Student: The target is an Hpt domain-containing protein from Roseovarius nanhaiticus.

Target sequence: MYQNDLSTFSEGLLRVRARFINELEEKRLRLTQLRSHLQSHEQSHAASREIGQICHKIAGTAATLGFPVLGKYALAIDGAIDQRSTNLPSPSAELRCDIDDLITEIERIQATTA

Starting antibody Fv: VH: EVKLVESEGGLVQPGSSMKFSCTASGFTFNLHDMAWVRQVPGKGLEWVANIEDDTGDTDYLDSLKSRFIISRDNAKNILYLQMSSLKSEDTATYYCARGFPGGPMSYWGQGTTLTVSS VL: DIVMTQSQKFMSTSVGDRVSVTCKASQNINNELAWYQQKPGQSPKALIYSASVRYSGVPDRFTGSGSGTDFTLTINNVQSEDLAYFCQQYYSSVYTFGGGTKLEIK

In silico complex, binder last:
């Protein structure tokens, strides 16, 4: 099983997990839109910043809620974008692929928890 | 663009050893499980071995476990397959593949052919 | 080991047709099934995972369905380059593939 054993979760944690799962569709749609903006030099900086904010939130909670792979992907993207304390270069092919993998992982979670 | 490039194949005699490498680019290598899958001409696909991303934990097809070793170098983005005591039934095209944890092969290399023949 | 059976090794079809490729698992594998396409002389290409989820860039003419033991890949608008299709289970740590189904395009 890809996810942690839920039998150890408190009722409160299960409710937070359910809310997180319900919110994943909206995050998936927003990440997809922002991903498409990375190809535009006018939009890429703002898109990268918002992707980083979404990934930061996912990374902070996903593993605790039983989604360690999602958390790992989000942490790597957050770290790569957080390097922007200097001039932000165009997103690398690696970063774009890692974002695509994050979106795919959300889709995989939705397929297994629906 | 995800790219997996296997090292050159070869013709070897039974009992020989050989090592394949697979160079990965276009994704963060240490976030993904990697695998080797082989295909005998005219037959189906056979999973050979899997290696987990950070832990390095490995799984093998039971019949190959004593002769094949999968390994990875996350600093160089290289996956390896060391094969020893090769037999004619090991003749196949070997594919490097990128997996998800727990399973499916999202990207495949071009394949490299091993021929074991006397 | 979990045996994956694709009972039709060859299927005759024409460009533009709708075809269904089946795959049966020897035990329940939930939705932990992937589909691959392979053209002659090429490596496999990933189409579908979790039984029904398309990888990015895979056309929507490919549809996966099923759960448990019985799975189907439906291919709408068959094209001349659609050749061989393999299923794979990843429910167990010993991954196994179906024997494949080759489309013969008329």
């Amino acid at each position: 099983m890809y996810q942690n054993d839920l039998s150890t979760f408190s009722e409160g944690l299960l409710r937070v997990r359910a809310r997180f799962i319900n919110e994943l569709e909206e995050k998936r749609l927003r990440l997809t839109q922002l991903r498409s903006h990375l190809q535009s030099h006018e939009q890429s900086h703002a898109a990268s910043r918002e992707i980083g904010q979404i990934c930061h939130k996912i990374a902070g909670t996903a593993a605790t809620l039983g989604f360690p792979v999602l958390g790992k992907y989000a942490l790597a993207i957050d770290g790569a974008i957080d390097q922007r304390s200097t001039n932000l270069p165009s997103p690398s092919a690696e970063l774009r692929c890692d974002i695509d993998d994050l979106i795919t992982e959300i889709e995989r979670i939705q397929a297994t928890t629906a | 663009e995800v790219k997996l490039v296997e090292s050159e194949g070869g013709l070897v005699q039974p009992g020989s050893s050989m090592k394949f490498s697979c160079t990965a680019s276009g994704f963060t290598f240490n976030l993904h499980d990697m695998a080797w899958v082989r295909q005998v001409p005219g037959k189906g696909l056979e999973w050979v071995a899997n290696i987990e991303d950070d832990t390095g934990d490995t799984d093998y097809l039971d019949s190959l476990k004593s002769r094949f070793i999968i390994s990875r170098d996350n600093a160089k983005n290289i996956l390896y397959l060391q094969m020893s005591s090769l037999k004619s039934e090991d003749t196949a095209t070997y594919y490097c593949a990128r997996g998800f944890p727990g399973g499916p092969m999202s990207y495949w290399g071009q394949g490299t052919t091993l021929t074991v023949s006397s | 080991d979990i045996v994956m059976t694709q009972s039709q090794k060859f299927m005759s079809t024409s460009v533009g047709d709708r075809v269904s490729v089946t795959c049966k698992a020897s035990q329940n594998i939930n939705n932990e099934l992937a589909w691959y396409q392979q053209k002659p002389g090429q490596s496999p290409k990933a189409l579908i995972y979790s039984a029904s989820v398309r990888y990015s860039g895979v056309p929507d003419r490919f549809t996966g369905s099923g759960s448990g033991t019985d799975f189907t890949l439906t291919i709408n608008n068959v094209q001349s380059e659609d050749l061989a299709y393999f299923c794979q289970q990843y429910y167990s740590s010993v991954y196994t593939f179906g024997g494949g189904t080759k489309l013969e395009i008329k």

Tutor: Every structure and binding outcome here comes from a prediction model, and none is measured.

Student: Numbering each chain sequentially, what happens with heavy-chain Phe27 to Arg, in CDR-H1?

Tutor: Computed binding goes down sharply. Phe27 rests against the target's Cys97, and with Arg the antibody has no dependable placement. A flexible, charged side chain is probably a poor substitute for a nonpolar ring beside that sulfur.

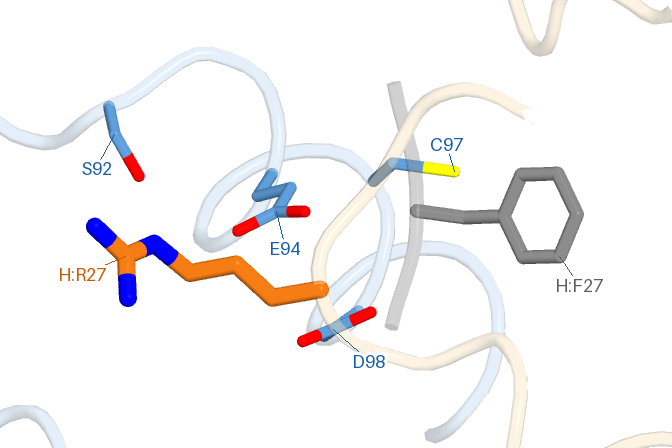
Heavy-chain Phe27 to Arg is overlaid on the earlier pose near target Glu94, Cys97 and Asp98, with the old side chain gray, the new one orange and target residues blue. Throughout, dashed lines are the polar contacts of just the one model drawn; some don't hold up in repeat predictions, and the text doesn't count them.

Student: And heavy-chain Leu31 to Arg, in the same loop?

Tutor: That is predicted to be very damaging. Leu31 nestles against the target's Lys72, Tyr73 and Ala76, and its backbone hydrogen-bonds to Lys72. The mutant's binding mode is uncertain, but Arg would plausibly fit this patch badly and bring positive charge close to the lysine.

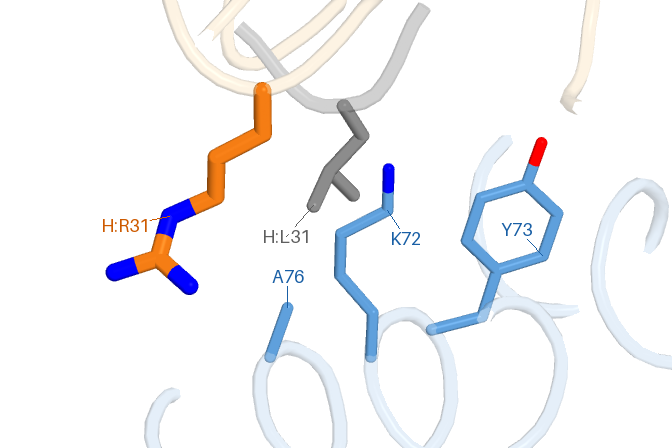
Heavy-chain Leu31 to Arg is overlaid on the earlier pose beside target Lys72, Tyr73 and Ala76.

Student: What about light-chain Val53 to Ile, in CDR-L2?

Tutor: It is predicted to be harmless, with no real gain. Val only grazes the target's Glu107 and Ala111, and Ile does the same despite its extra carbon. The starting design remains the current lead.

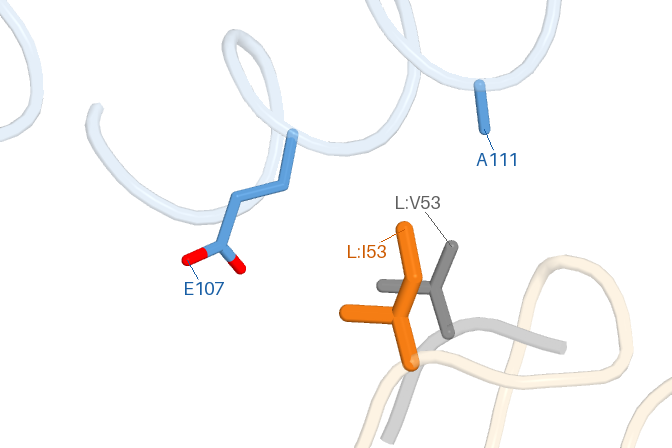
Light-chain Val53 to Ile is shown with target Glu107 and Ala111.

Student: How does heavy-chain Gly103 to Leu fare, in CDR-H3?

Tutor: The modelled interface deteriorates badly. Gly103 has no consistent contact with the target, and the mutant finds no reliable pose, so contacts don't explain the loss. The loop may need glycine's backbone freedom, or lack room for a side chain.

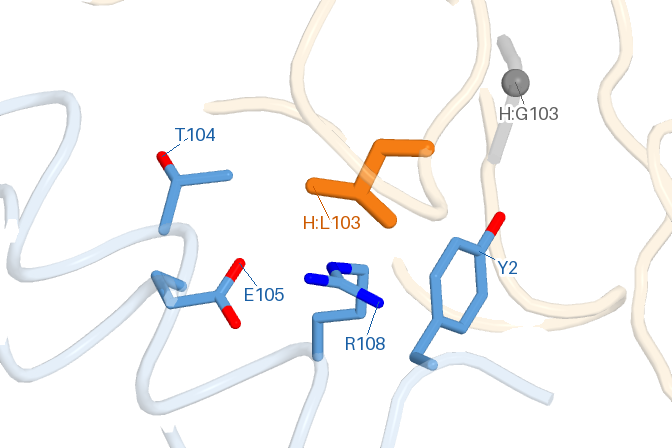
Heavy-chain Gly103 to Leu is overlaid on the earlier pose near target Tyr2, Thr104, Glu105 and Arg108.

Student: What does heavy-chain Phe27 to Leu do?

Tutor: It scores below the current lead, though by less than Arg did. The Phe contact with target Cys97 again gives way to an uncertain pose. Leu is still nonpolar, so the ring's size or flat shape seems to matter too.

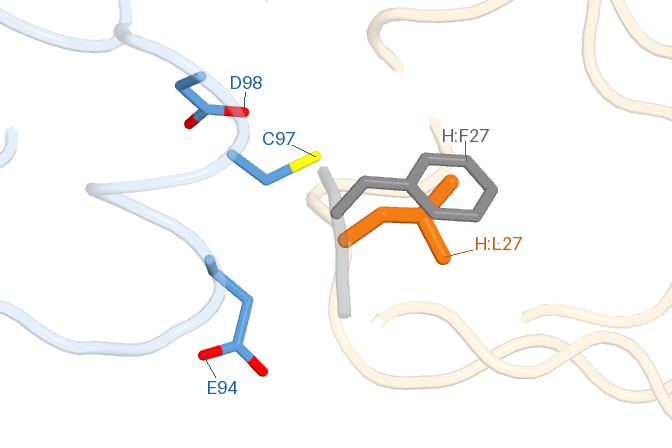
Heavy-chain Phe27 to Leu is shown with target Glu94, Cys97 and Asp98.

Student: And heavy-chain Leu31 to Pro?

Tutor: Computed binding falls steeply, and the complex cannot be placed with confidence. Pro lacks Leu's reach toward target Tyr73 and Ala76, and its ring may distort the backbone that bonds to Lys72. Since Pro is uncharged, repulsion cannot be the only way to upset this position.

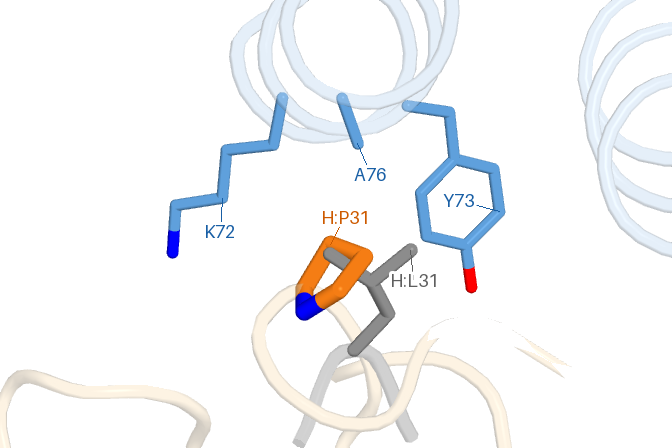
Heavy-chain Leu31 to Pro is shown with target Lys72, Tyr73 and Ala76.

Student: Take heavy-chain Asp53 to Trp, in CDR-H2.

Tutor: This mutant scores far below the current lead. Asp53 forms a salt bridge with the target's Lys72, which a bulky, neutral Trp cannot make, and no convincing pose emerges. Lost charge, added bulk or both could be responsible.

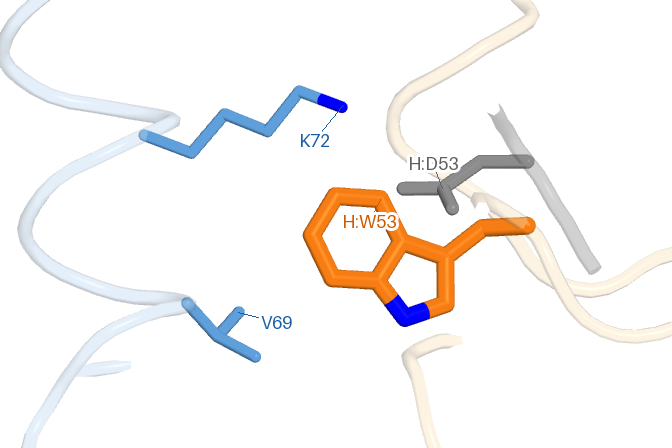
Heavy-chain Asp53 to Trp is shown with target Val69 and Lys72.

Student: And heavy-chain Asp53 to Glu?

Tutor: That is predicted to be tolerated, about level with the current lead, which stays. Glu keeps the salt bridge to target Lys72, and heavy-chain Pro101 picks up a contact with target Arg108. Set beside Trp, this suggests that negative charge matters here more than exact length.

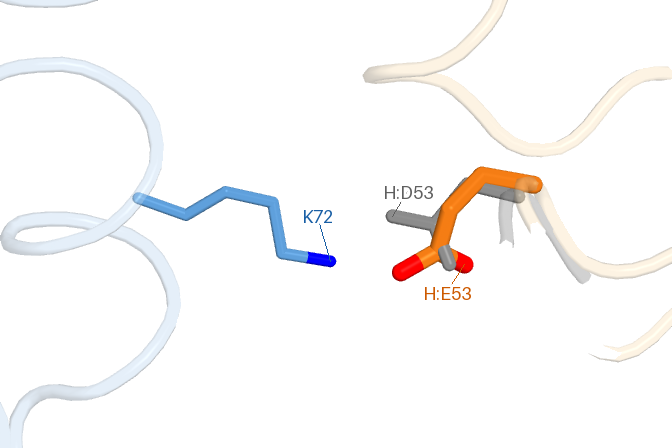
Heavy-chain Asp53 to Glu is shown with target Lys72.

Student: What comes of heavy-chain His32 to Tyr, in CDR-H1?

Tutor: It is predicted to be very harmful. His32 lies against the target's Tyr73 and Asp101 and hydrogen-bonds to that aspartate, whereas the mutant has no settled pose. Tyr is also aromatic, but it is longer and probably cannot put its hydroxyl where the His nitrogen sits.

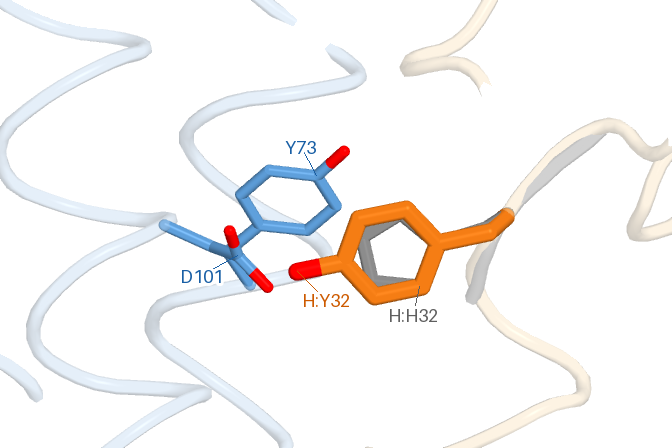
Heavy-chain His32 to Tyr is overlaid on the earlier pose beside target Tyr73 and Asp101.

Student: How about heavy-chain Gly103 to Met?

Tutor: Computed binding goes down, though less severely than with Leu. There is no stable glycine contact to lose, yet the pose again becomes unreliable. Flexible, unbranched Met may be easier to accommodate, but both mutants point toward keeping glycine.

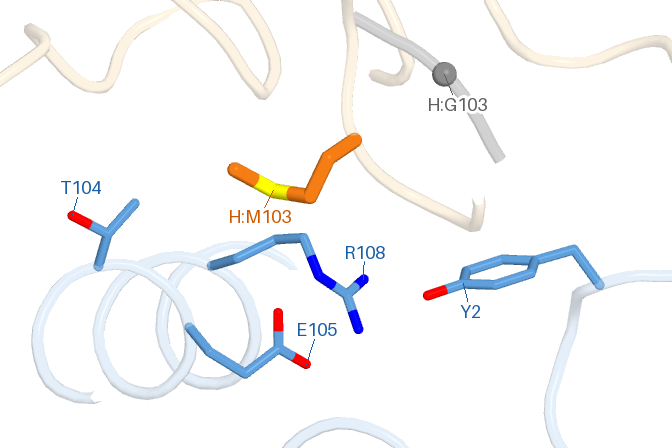
Heavy-chain Gly103 to Met is shown with target Tyr2, Thr104, Glu105 and Arg108.

Student: What about light-chain Val53 to Leu?

Tutor: The modelled interface improves, and this becomes the current lead. Where Val only brushed the target, Leu settles against Glu107. Val and Ile both branch next to the backbone, so Leu's more distant branch may reach the glutamate's carbons better. Heavy-chain Thr28 also gains hydrogen bonds to target Glu94, so the benefit may not be wholly local.

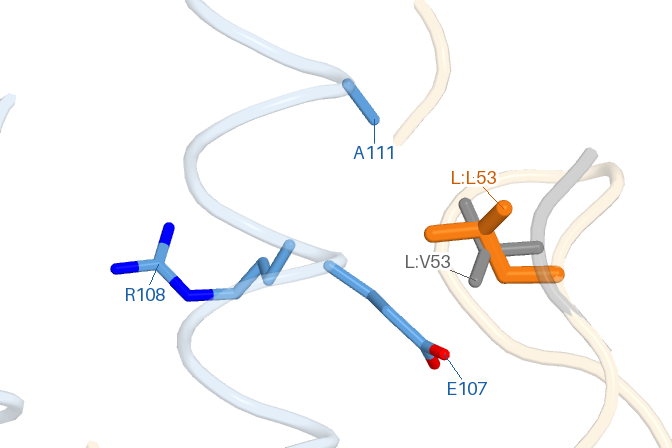
Light-chain Val53 to Leu is shown with target Glu107, Arg108 and Ala111.

Student: And heavy-chain Thr28 to Asp, in CDR-H1?

Tutor: The mutant scores well below the current lead. Thr28 hydrogen-bonds to the target's Glu94 and Asp98 through both backbone and side chain; with Asp, no trustworthy pose remains. Replacing a hydroxyl donor with a negative charge beside two acids probably turns attraction into repulsion.

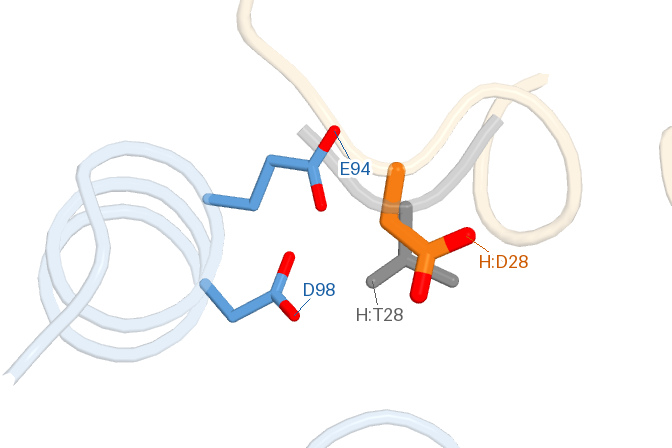
Heavy-chain Thr28 to Asp is shown with target Glu94 and Asp98.

Student: How does heavy-chain Met105 to Ile do, in CDR-H3?

Tutor: It is predicted to be helpful and joins light-chain Leu53 in the current lead. Neither Met nor Ile touches the target consistently, so contacts offer no explanation. The stiffer side chain might support the loop from within.

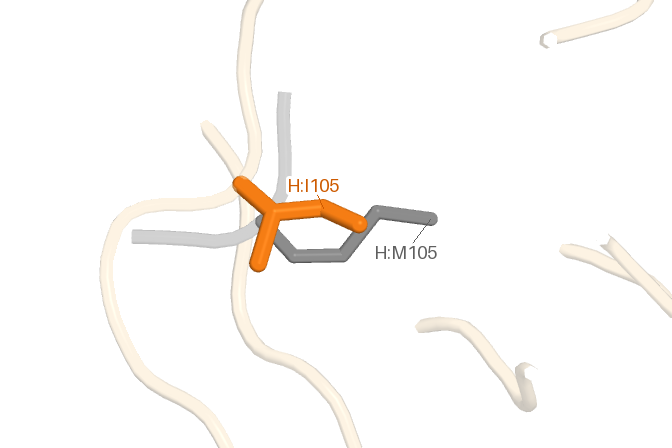
Heavy-chain Met105 to Ile is shown with no target residue close enough to draw.

Student: What about two light-chain changes together, Ser50 to Trp in CDR-L2 and Val94 to Pro in CDR-L3?

Tutor: Computed binding goes up, and both are carried forward. Ser50 hardly reaches the target's Arg108 and Ala111, while Trp lays its broad ring against Ala111 and Thr112. Light-chain position 94 has no lasting target contact before or after. The new packing is a plausible cause, but neither change appears alone, so neither can take the credit.

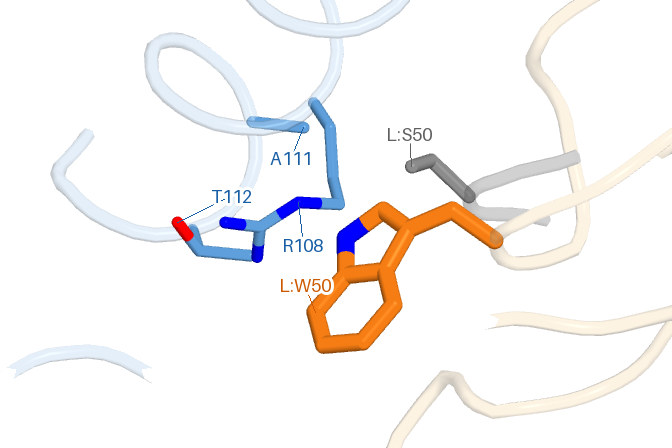
Light-chain Ser50 to Trp is shown with target Arg108, Ala111 and Thr112.

Student: And heavy-chain Leu31 to Trp together with heavy-chain Gly102 to Val, in CDR-H3?

Tutor: The pair is predicted to be highly damaging. Leu31 fits against target Lys72, Tyr73 and Ala76, Gly102 just skims target Tyr2, and the mutant has no clear binding mode. Trp may crowd the patch, or Val may constrain the loop; their effects cannot be separated.

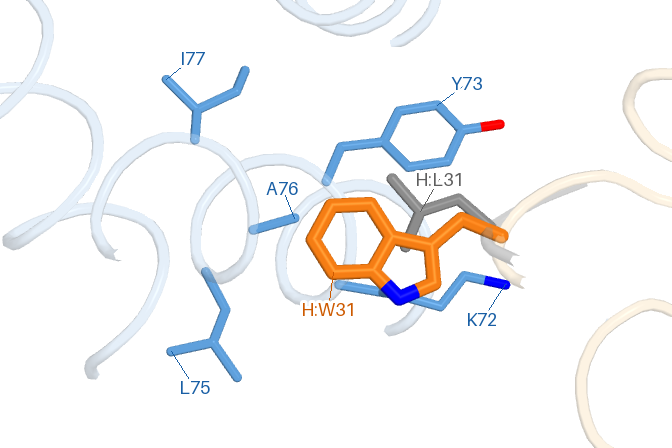
Heavy-chain Leu31 to Trp is overlaid on the earlier pose near target Lys72, Tyr73, Leu75, Ala76 and Ile77.

Student: Which design comes out best overall?

Tutor: The one with heavy-chain Met105 to Ile and light-chain Ser50 to Trp, Val53 to Leu and Val94 to Pro. It scores far above the start, although its predicted interface carries only moderate confidence.

Its sequence: VH: EVKLVESEGGLVQPGSSMKFSCTASGFTFNLHDMAWVRQVPGKGLEWVANIEDDTGDTDYLDSLKSRFIISRDNAKNILYLQMSSLKSEDTATYYCARGFPGGPISYWGQGTTLTVSS VL: DIVMTQSQKFMSTSVGDRVSVTCKASQNINNELAWYQQKPGQSPKALIYWASLRYSGVPDRFTGSGSGTDFTLTINNVQSEDLAYFCQQYYSSPYTFGGGTKLEIK

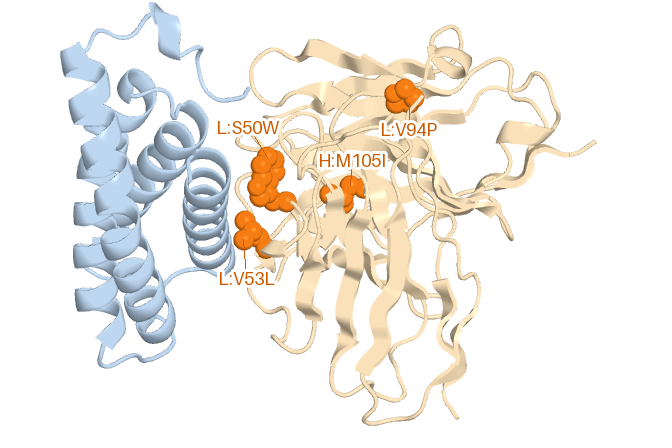
The whole final complex is shown with the target pale blue, the binder pale orange and side chains that differ from the start as orange spheres.

Student: So what does this target want from a binder?

Tutor: On the heavy chain, the predictions favor an aromatic Phe27 against target Cys97, a hydrogen-bond donor at Thr28 for target Glu94 and Asp98, and a medium-sized nonpolar Leu31 against target Lys72, Tyr73 and Ala76. They also favor the compact His32 at target Asp101, and Asp or Glu at position 53 for target Lys72. Heavy-chain Arg98 forms a salt bridge with target Asp101, though no mutant tests it.

On the light chain, they favor fuller packing along the target's C-terminal helix: Leu53 on Glu107 and Trp50 on Ala111 and Thr112, the latter seen only alongside light-chain Pro94. The unchanged light-chain Tyr49 covers target Thr104 and Arg108. Away from the contacts, Ile is preferred to Met at heavy-chain position 105.

The predictions argue against bringing like charges together, swapping Asp53 of the heavy chain for a bulky neutral residue, putting a large side chain in place of heavy-chain Gly103, or reshaping the CDR-H1 residues that already fit the target.